Designing a minibinder against a bacterial sulfate transporter subunit

The surface covered by the binder was a patchwork of target loops, with helices and strand residues around them. It mixed charged side chains with prolines, glycines and threonines. The binder, a helical protein of 76 residues, met it mainly through its second and fourth helices.

Target sequence: MKTTALRSALALACGALLLAATGCEEKKTTTAAPEGSASAPAQVAKLSVASYDPTRELYQELNPAFERWYKQTTGKDVDVETDHGPSGKQARDIAAGKETDVAALSVDFDIDTIAKAGLLPAAWRERLPNGSVPYTSAVIFMVRKGNPKQVKGWEDLARPEVVSLCPDPKTGGGARWIYLSTWAHAARKAKADGRTDAEAEAAAREFTAKVYDDAILDPAMRGSSTRFILQRTGDVLFGWENEILQIAADPATADQFEVVLPSDSITIEVPLAVVDKVAERHGVKEIAEAYVKFHFSDEGQELIAKRYNRPYSEAIAKQHAERLKPLTLFRFKDHFTDWPTVMNVHFSQGAELDKMRKK

Starting binder: MSKEEFKEFFKEKFGLTDDEVEFLFDKYLSDVYYGLEEYMDFYDIDDFEEGVEKFFEEYPYELESIEEFILDEFGR

Backbone model:
Amino acid sequence: MKTTALRSALALACGALLLAATGCEEKKTTTAAPEGSASAPAQVAKLSVASYDPTRELYQELNPAFERWYKQTTGKDVDVETDHGPSGKQARDIAAGKETDVAALSVDFDIDTIAKAGLLPAAWRERLPNGSVPYTSAVIFMVRKGNPKQVKGWEDLARPEVVSLCPDPKTGGGARWIYLSTWAHAARKAKADGRTDAEAEAAAREFTAKVYDDAILDPAMRGSSTRFILQRTGDVLFGWENEILQIAADPATADQFEVVLPSDSITIEVPLAVVDKVAERHGVKEIAEAYVKFHFSDEGQELIAKRYNRPYSEAIAKQHAERLKPLTLFRFKDHFTDWPTVMNVHFSQGAELDKMRKK
Amino acid sequence: MSKEEFKEFFKEKFGLTDDEVEFLFDKYLSDVYYGLEEYMDFYDIDDFEEGVEKFFEEYPYELESIEEFILDEFGR
Repeated sequence: MKTTALRSALALACGALLLAATGCEEKKTTTAAPEGSASAPAQVAKLSVASYDPTRELYQELNPAFERWYKQTTGKDVDVETDHGPSGKQARDIAAGKETDVAALSVDFDIDTIAKAGLLPAAWRERLPNGSVPYTSAVIFMVRKGNPKQVKGWEDLARPEVVSLCPDPKTGGGARWIYLSTWAHAARKAKADGRTDAEAEAAAREFTAKVYDDAILDPAMRGSSTRFILQRTGDVLFGWENEILQIAADPATADQFEVVLPSDSITIEVPLAVVDKVAERHGVKEIAEAYVKFHFSDEGQELIAKRYNRPYSEAIAKQHAERLKPLTLFRFKDHFTDWPTVMNVHFSQGAELDKMRKK
Repeated sequence: MSKEEFKEFFKEKFGLTDDEVEFLFDKYLSDVYYGLEEYMDFYDIDDFEEGVEKFFEEYPYELESIEEFILDEFGR
């Protein structure tokens, strides 16, 4: 309500005023009420969204598109506010009381953390199409123009003369997907060569250790891209398809690099959900539901594809096939038990990643 | 640790204006901030200055990259 300056002045005079010692029926007045009941109160609903860093550019386009759609279909304004940060930390903060209406995070385990806090249903995956995954990414490579080290696939990352860059799985949730794609590729190759499950696991450990022992690991997803582009460090960047394709399409950098598609790659599934208890408390649950459904609409799917993400819509994906080329994709659930196990086995202190990075 | 504490640290360290630190954060440091936050959470480090020191000991190229970006962008 009140202007701070007026309160300060009145506080001094208030030594005189305490004013309103009398319960006038309406105390002073507070005097200085706004004009009016004739003025409409603020009518712009606010929707709070928590998301993960590789999605920043997507939401810069998707949020205004939803706001226009909402205005056109309901006559009402909405202001969508997205906070970007590490997916796991977003989930823990929401579970601990952060006032977030929608979670659009990098792994379904993080949404399960919110569900375990009782803030949304355990069966949240069933509420939206495709297990509540509106789009995916994958791991692909970028090399310098002319591909001077002849990097053609995963096995070339282990060559000692090839200097690779990627984000560090210890500090980045998106980097964990890259590490798991590296691991699962090697396990899949060993099994295709007739090895047992135990031999495939050993091959995956050995291969991943060769890749990660020598790689330049950046604590942030974009730090590895920036280092590759601006400092001319390294021979190959490997990371999220949408990030790499954006660089390759940017006229400022397109002439400097080539994209290399590996033989196979992991499907990076990016889920979202309404945080029911928070959205209900804010009075915006219906808006939040419309917002998550908008991701699955034709307009939402087109914006998703334009930012080089693989849309769940087969029709939209086909329209973008020259930009989002076919890849042989494998799923997390076919190669790994679950995310808690993966975190414990690979990314905890003293676990596989730490052992690989003895330097 | 908050985004504002992080921005104030780099603003003071490199003698940046408010507009310069906001530009640097939007173009580069936001990723560093999130990496630092996850690093400190992983190692259970509560003290901001301890976290920054250990983080740049582990990622020395990151500090060099920040310095080069500032020089290229702001001439310092």

All structures and effects on binding below are a model's predictions, and none was measured.

At the start, the binder's second helix ran past the target's Asp53, Pro86, Lys89, Arg92 and Thr171, ending near Lys170 and Gln349. Its fourth helix faced the target's Arg227 and Gln231, while binder Tyr59 lay against target Asp168 and Pro219. Each variant changed the binder and was compared with the running best, initially the starting design.

Variant 1. What E38I/F42T/Y43H/E68T produced was weaker predicted binding. The model could not place this binder reliably, so its contacts were unknown. Binder Phe42 and Tyr43 had covered the target's Lys170 and Gln349, and smaller side chains may have left that patch unsupported, but no single change could be blamed. The starting design was kept.

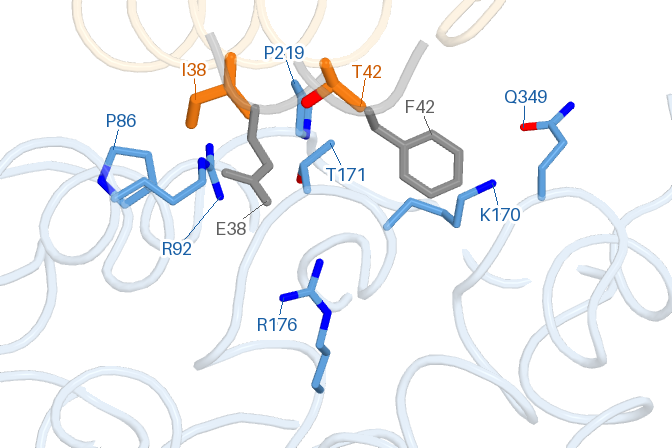
E38I and F42T near target Lys170, Thr171 and Gln349, with old side chains in gray, new ones in orange and target residues in blue. In every panel, a dashed line is a polar contact in that particular model; only those that persist from model to model count as bonds in the text.

Variant 2. Y39F/E58A was compared with the running best, and its predicted binding was judged equivalent. Binder Phe39 rested on target Thr171 as the tyrosine had, suggesting that the hydroxyl was dispensable. Ala58 removed a negative charge near target Asp168 but made no lasting contact itself. Neither change was kept.

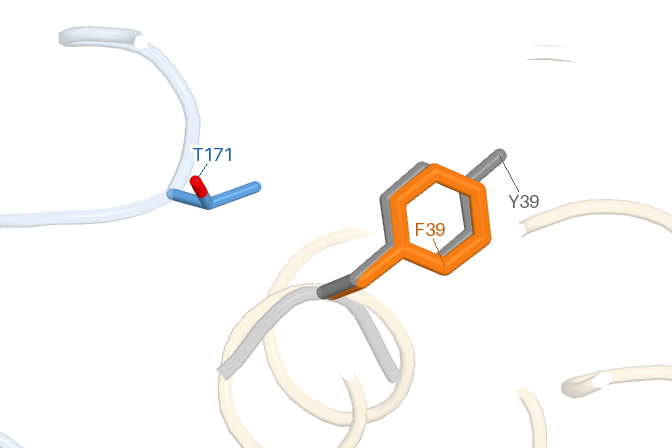
Y39F beside target Thr171, with the old binder laid onto the new pose.

Variant 3. The outcome of Y59K/S65Y was a large predicted loss of binding. No trustworthy pose emerged. Binder Tyr59 had hydrogen-bonded to target Asp168 and lain against Pro219, a dual role that a flexible lysine might fill poorly. Tyrosine may also have been too bulky where binder Ser65 had bonded to target Arg227 and Gln231. Both changes were dropped.

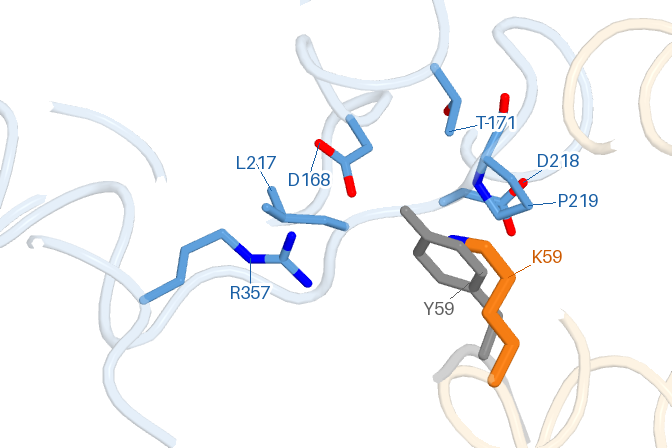
Y59K near target Asp168 and Pro219, with the variant laid onto the earlier design's pose.

Variant 4. E38M/D41E produced tighter predicted binding. Binder Met38 kept the glutamate's contact with target Thr171 and also reached Lys89, plausibly because an uncharged, flexible chain suited their hydrocarbon portions. Binder Glu41 preserved the salt bridge to target Arg92 with a longer side chain. The pair entered the running best.

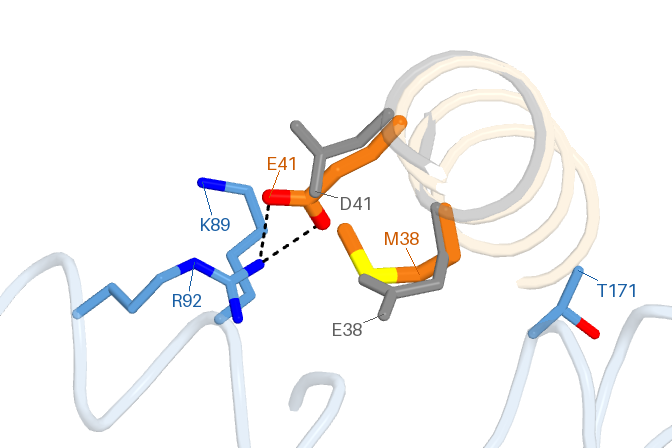
E38M and D41E with target Lys89, Arg92 and Thr171, the old binder laid onto the new pose.

Variant 5. Against the running best, the predicted binding of G35S/Y43N was judged far worse. Binder Ser35 gained a hydrogen bond to the backbone of target Pro219. Asn43, however, gave up the tyrosine's hydrogen bonds to target Lys170 and Asp354 and its packing on Lys170 and Gln349. That loss seemed the likelier cause, although binder contacts with target Arg227 also disappeared. The variant was set aside.

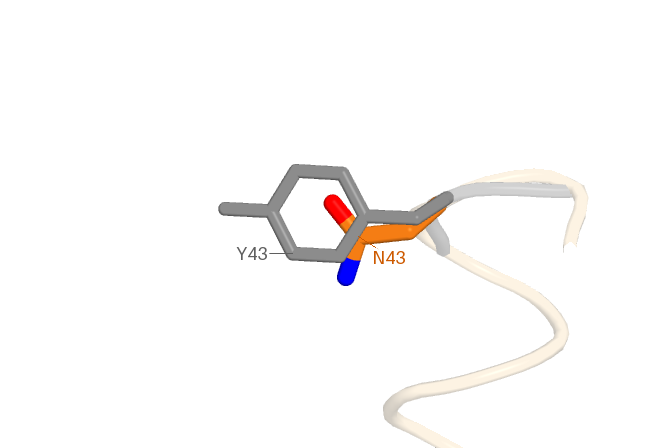
Y43N, with the old binder laid onto the new pose and no target residue close enough to draw.

Variant 6. The outcome of S65T/E68V was a predicted gain in binding. Binder Thr65 retained the serine's hydrogen bonds to target Arg227 and Gln231 and added packing on Thr226. Val68 exchanged a hydrogen bond to Gln231 for packing on target Leu230 and Gln231. This face of the target helix apparently welcomed modest nonpolar bulk. Both changes were carried forward.

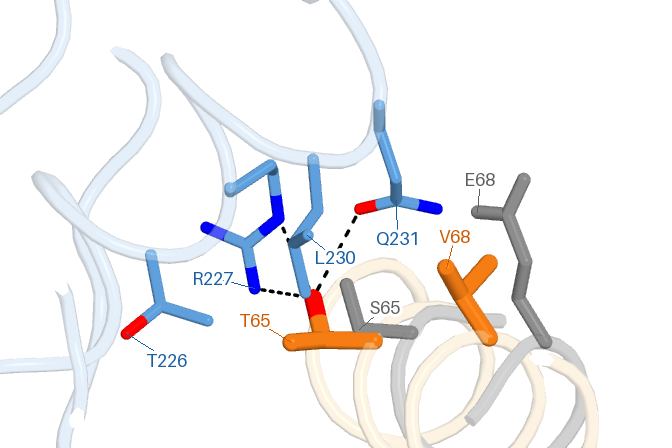
S65T and E68V facing target Thr226, Arg227, Leu230 and Gln231.

Variant 7. F42Y/K54G left predicted binding essentially unaltered. Binder Tyr42 packed much as the phenylalanine had and added hydrogen bonds to target Asp354 and the backbone of Ser348 and Gln349. Such bonds may only repay the cost of shedding water. Binder position 54 had no stable target contact before or after. The running best stood.

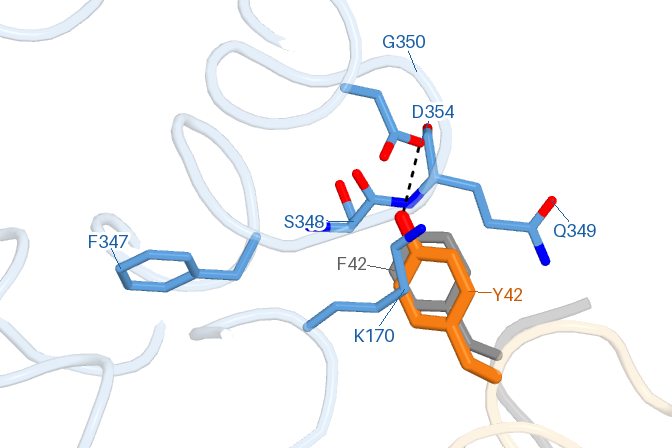
F42Y among target Lys170, Ser348, Gln349 and Asp354.

Variant 8. F42D/E64Q was judged far worse than the running best in predicted binding. Binder Asp42 formed a salt bridge with target Lys170 but lost the ring's packing, and neighboring Tyr43 lost its hydrogen bond to that lysine. Binder Gln64 gained a backbone hydrogen bond to target Gln231. A charge at 42, close to target Asp354, may have disturbed the patch. Neither change was retained.

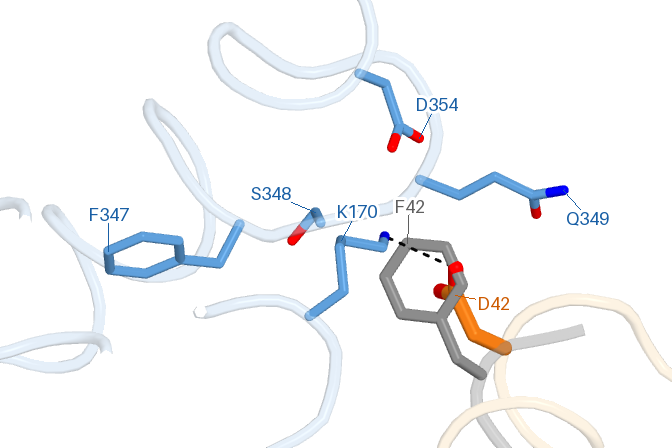
F42D near target Lys170, Gln349 and Asp354.

Variant 9. The outcome of D31Q/Y34E/G35A/F56L was a gain in predicted binding. Binder Gln31 gave up a salt bridge to target Arg56, but replaced repulsion from Asp53 with a hydrogen bond and also bonded to the backbone of Arg222. Binder Ala35 settled against target Thr171 and Pro219, which glycine had only grazed. Binder Glu34 kept contact with target Gly85 and Pro86, though it brought a new negative charge near Asp53, and Leu56 stayed off the interface. All four were adopted, their separate contributions unresolved.

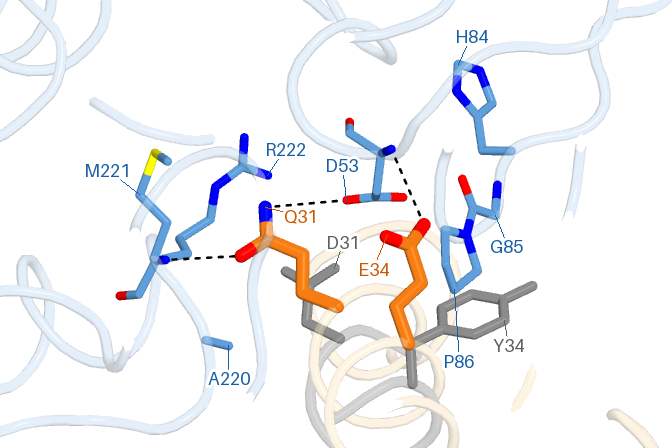
D31Q and Y34E near target Asp53, Pro86 and Arg222.

Variant 10. What F42N/T65Q produced was much the same predicted binding. Binder Asn42 lost the ring's packing but hydrogen-bonded to the backbone of target Lys170. Binder Gln65 shifted its packing from target Thr226 to Arg227 and still bonded to Gln231. A ring at 42 thus appeared replaceable here, which pointed to charge as a problem in variant 8. The pair was not kept.

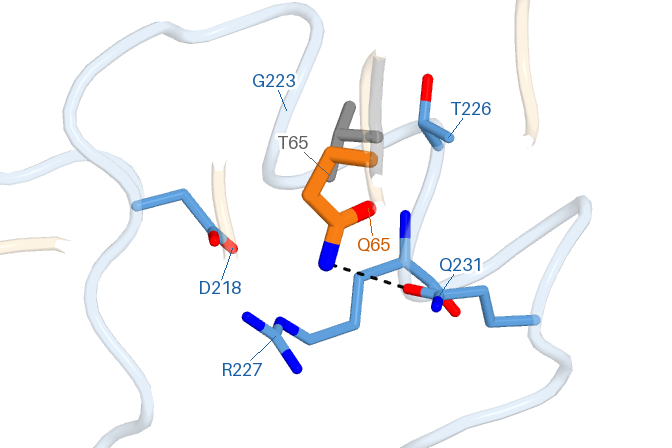
T65Q beside target Thr226, Arg227 and Gln231.

Variant 11. Set against the running best, S30R/Q31H was predicted to bind worse. Binder Arg30 lost the serine's hydrogen bond to target Asp53 and put a positive charge beside Arg56. Binder His31 still bonded to Asp53 but no longer to the backbone of target Arg222. Either the repulsion or the missing bonds could have been responsible, and both changes were discarded.

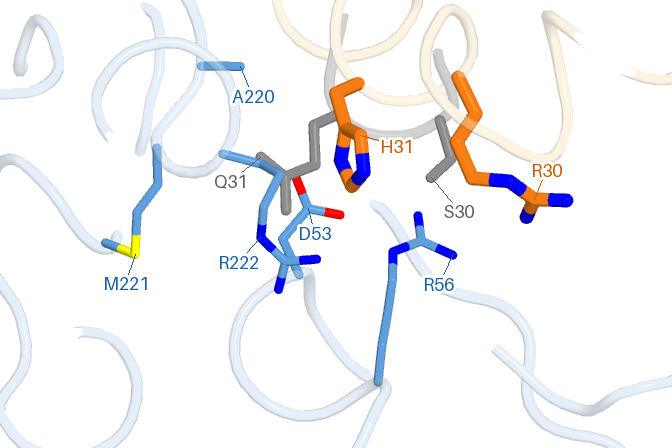
S30R and Q31H near target Asp53, Arg56 and Arg222.

Variant 12. The outcome of K27Q/E34D/E64Q/E73P was no real change in predicted binding. Binder position 27 lost its backbone hydrogen bond to target Arg222, while the shorter Asp34 still lay on target Gly85 and Pro86, near Asp53. Binder Gln64 only brushed target Gln231, and Pro73 made no lasting contact. Tolerance of E64Q here cast further suspicion on Asp42 in variant 8. Nothing was carried forward.

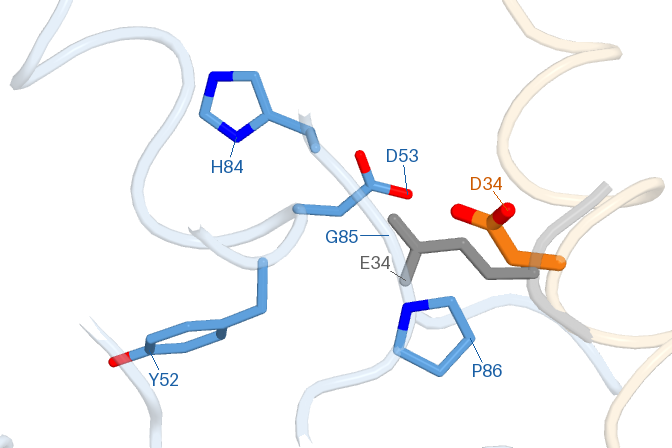
E34D beside target Asp53, Gly85 and Pro86.

Variant 13. E37Y/F69W gave tighter predicted binding. Binder Tyr37 kept the packing on target Lys89 and added a hydrogen bond to Arg92. Binder Trp69 extended the phenylalanine's contact with target Thr226 to Arg222 and hydrogen-bonded to Thr226. Both rings offered a broad face and a polar group, which probably suited these long basic side chains and their neighbors. This became the running best.

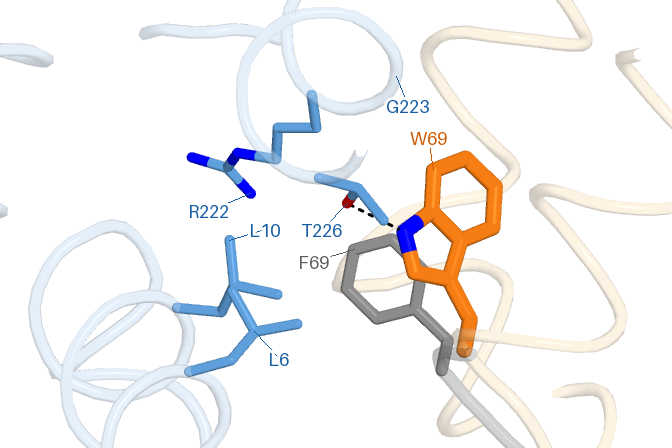
F69W against target Arg222 and Thr226.

Variant 14. The predicted binding of F42Y/D44G was judged equivalent to that of the running best. Binder Tyr42 again added hydrogen bonds to target Ser348, Gln349 and Asp354, and it also touched Phe347. Binder position 44, in a loop, had no persistent target contact as either residue. The changes were left out.

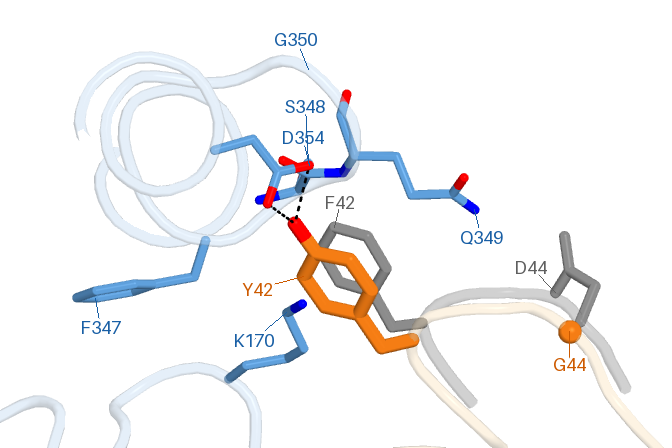
F42Y with target Phe347, Ser348, Gln349 and Asp354.

Variant 15. The outcome of F42Y/Y61A was no appreciable shift in predicted binding. Binder Tyr42 bonded to target Asp354 and the backbone of Ser348. Binder Ala61 skimmed target Arg227 just as the tyrosine had, so the ring at 61 had probably contributed little. The running best was retained.

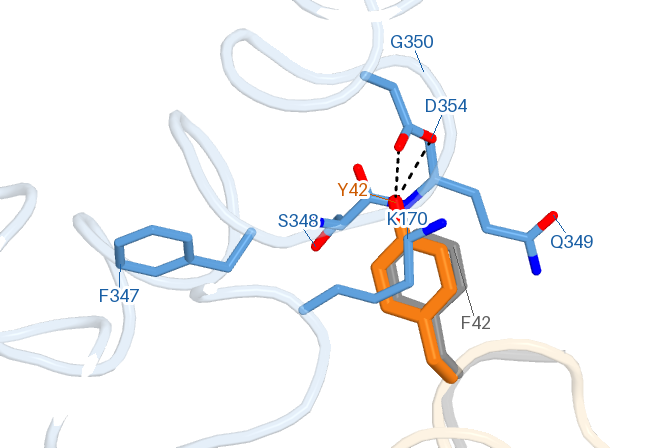
F42Y near target Lys170, Ser348 and Asp354.

Variant 16. What F42Y/D72Y produced was unaltered predicted binding. Binder Tyr42 made its familiar extra bonds, while Tyr72 kept the packing on target Leu230 but lost a backbone hydrogen bond to Arg7. With different partners, tyrosine at 42 had repeatedly added contacts without a predicted benefit. Neither change was adopted.

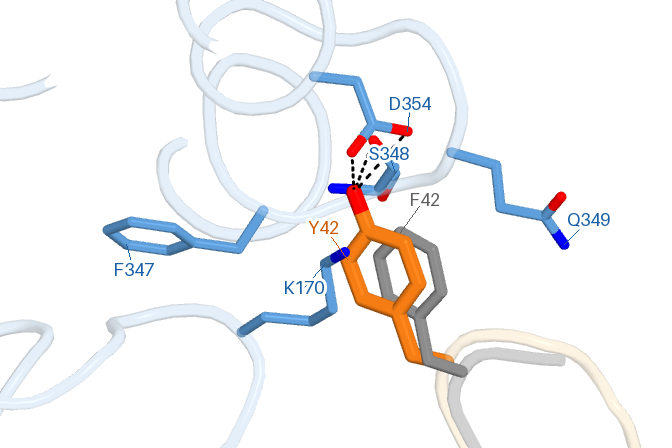
F42Y beside target Lys170, Phe347, Gln349 and Asp354.

Variant 17. E41F/Y59F was compared with the running best, and its predicted binding was judged worse. Binder Phe41 touched target Arg92 but could not form the glutamate's salt bridge. Binder Phe59 still packed on target Asp168, Thr171 and Pro219, and reached Asp218, but lacked the hydroxyl that had bonded to Asp168. Either lost polar contact could have explained the decline, and the variant was dropped.

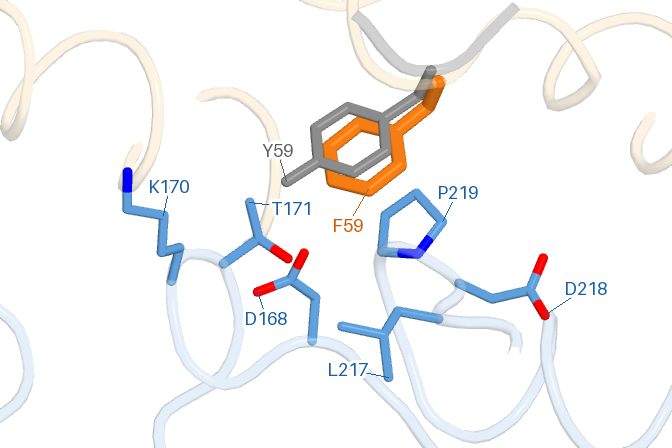
Y59F near target Asp168, Thr171, Asp218 and Pro219.

The best design overall was variant 13, which carried D31Q/Y34E/G35A/E37Y/M38 in its second helix, the methionine coming from E38M, together with D41E/F56L/S65T/E68V/F69W. It was predicted to bind far better than the start, and its interface was modelled with confidence.

Final binder: MSKEEFKEFFKEKFGLTDDEVEFLFDKYLSQVYEALYMYMEFYDIDDFEEGVEKFLEEYPYELETIEVWILDEFGR

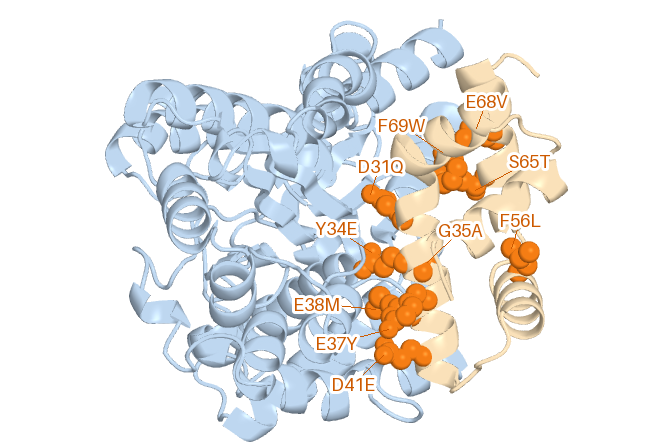
The final complex, with the target pale blue, the binder pale orange and side chains that differ from the start as orange spheres.

Because changes came in groups, the preferences of single positions remained inferences. Around the target's Asp168 to Thr171 loop and Pro219, the predictions favored tyrosines at binder positions 43 and 59, bonding to target Lys170 and Asp168 respectively, with a small alanine at 35 and methionine at 38. Binder position 42 accepted phenylalanine, tyrosine or asparagine. Toward target Lys89 and Arg92, they favored tyrosine at binder position 37 and an acid at 41. Near target Asp53, they favored the neutral, polar Ser30 and Gln31 of the binder. Along the target helix from Arg222 to Gln231, they favored compact side chains at binder positions 65 and 68, with tryptophan at 69.

The predictions counted against variants that replaced binder Tyr43 or Tyr59, removed the acid at 41, or placed an acid at 42, arginine at 30 or a bulky ring at 65. Overall, they favored adding snug packing while preserving the polar contacts to target Arg92, Asp168 and Lys170.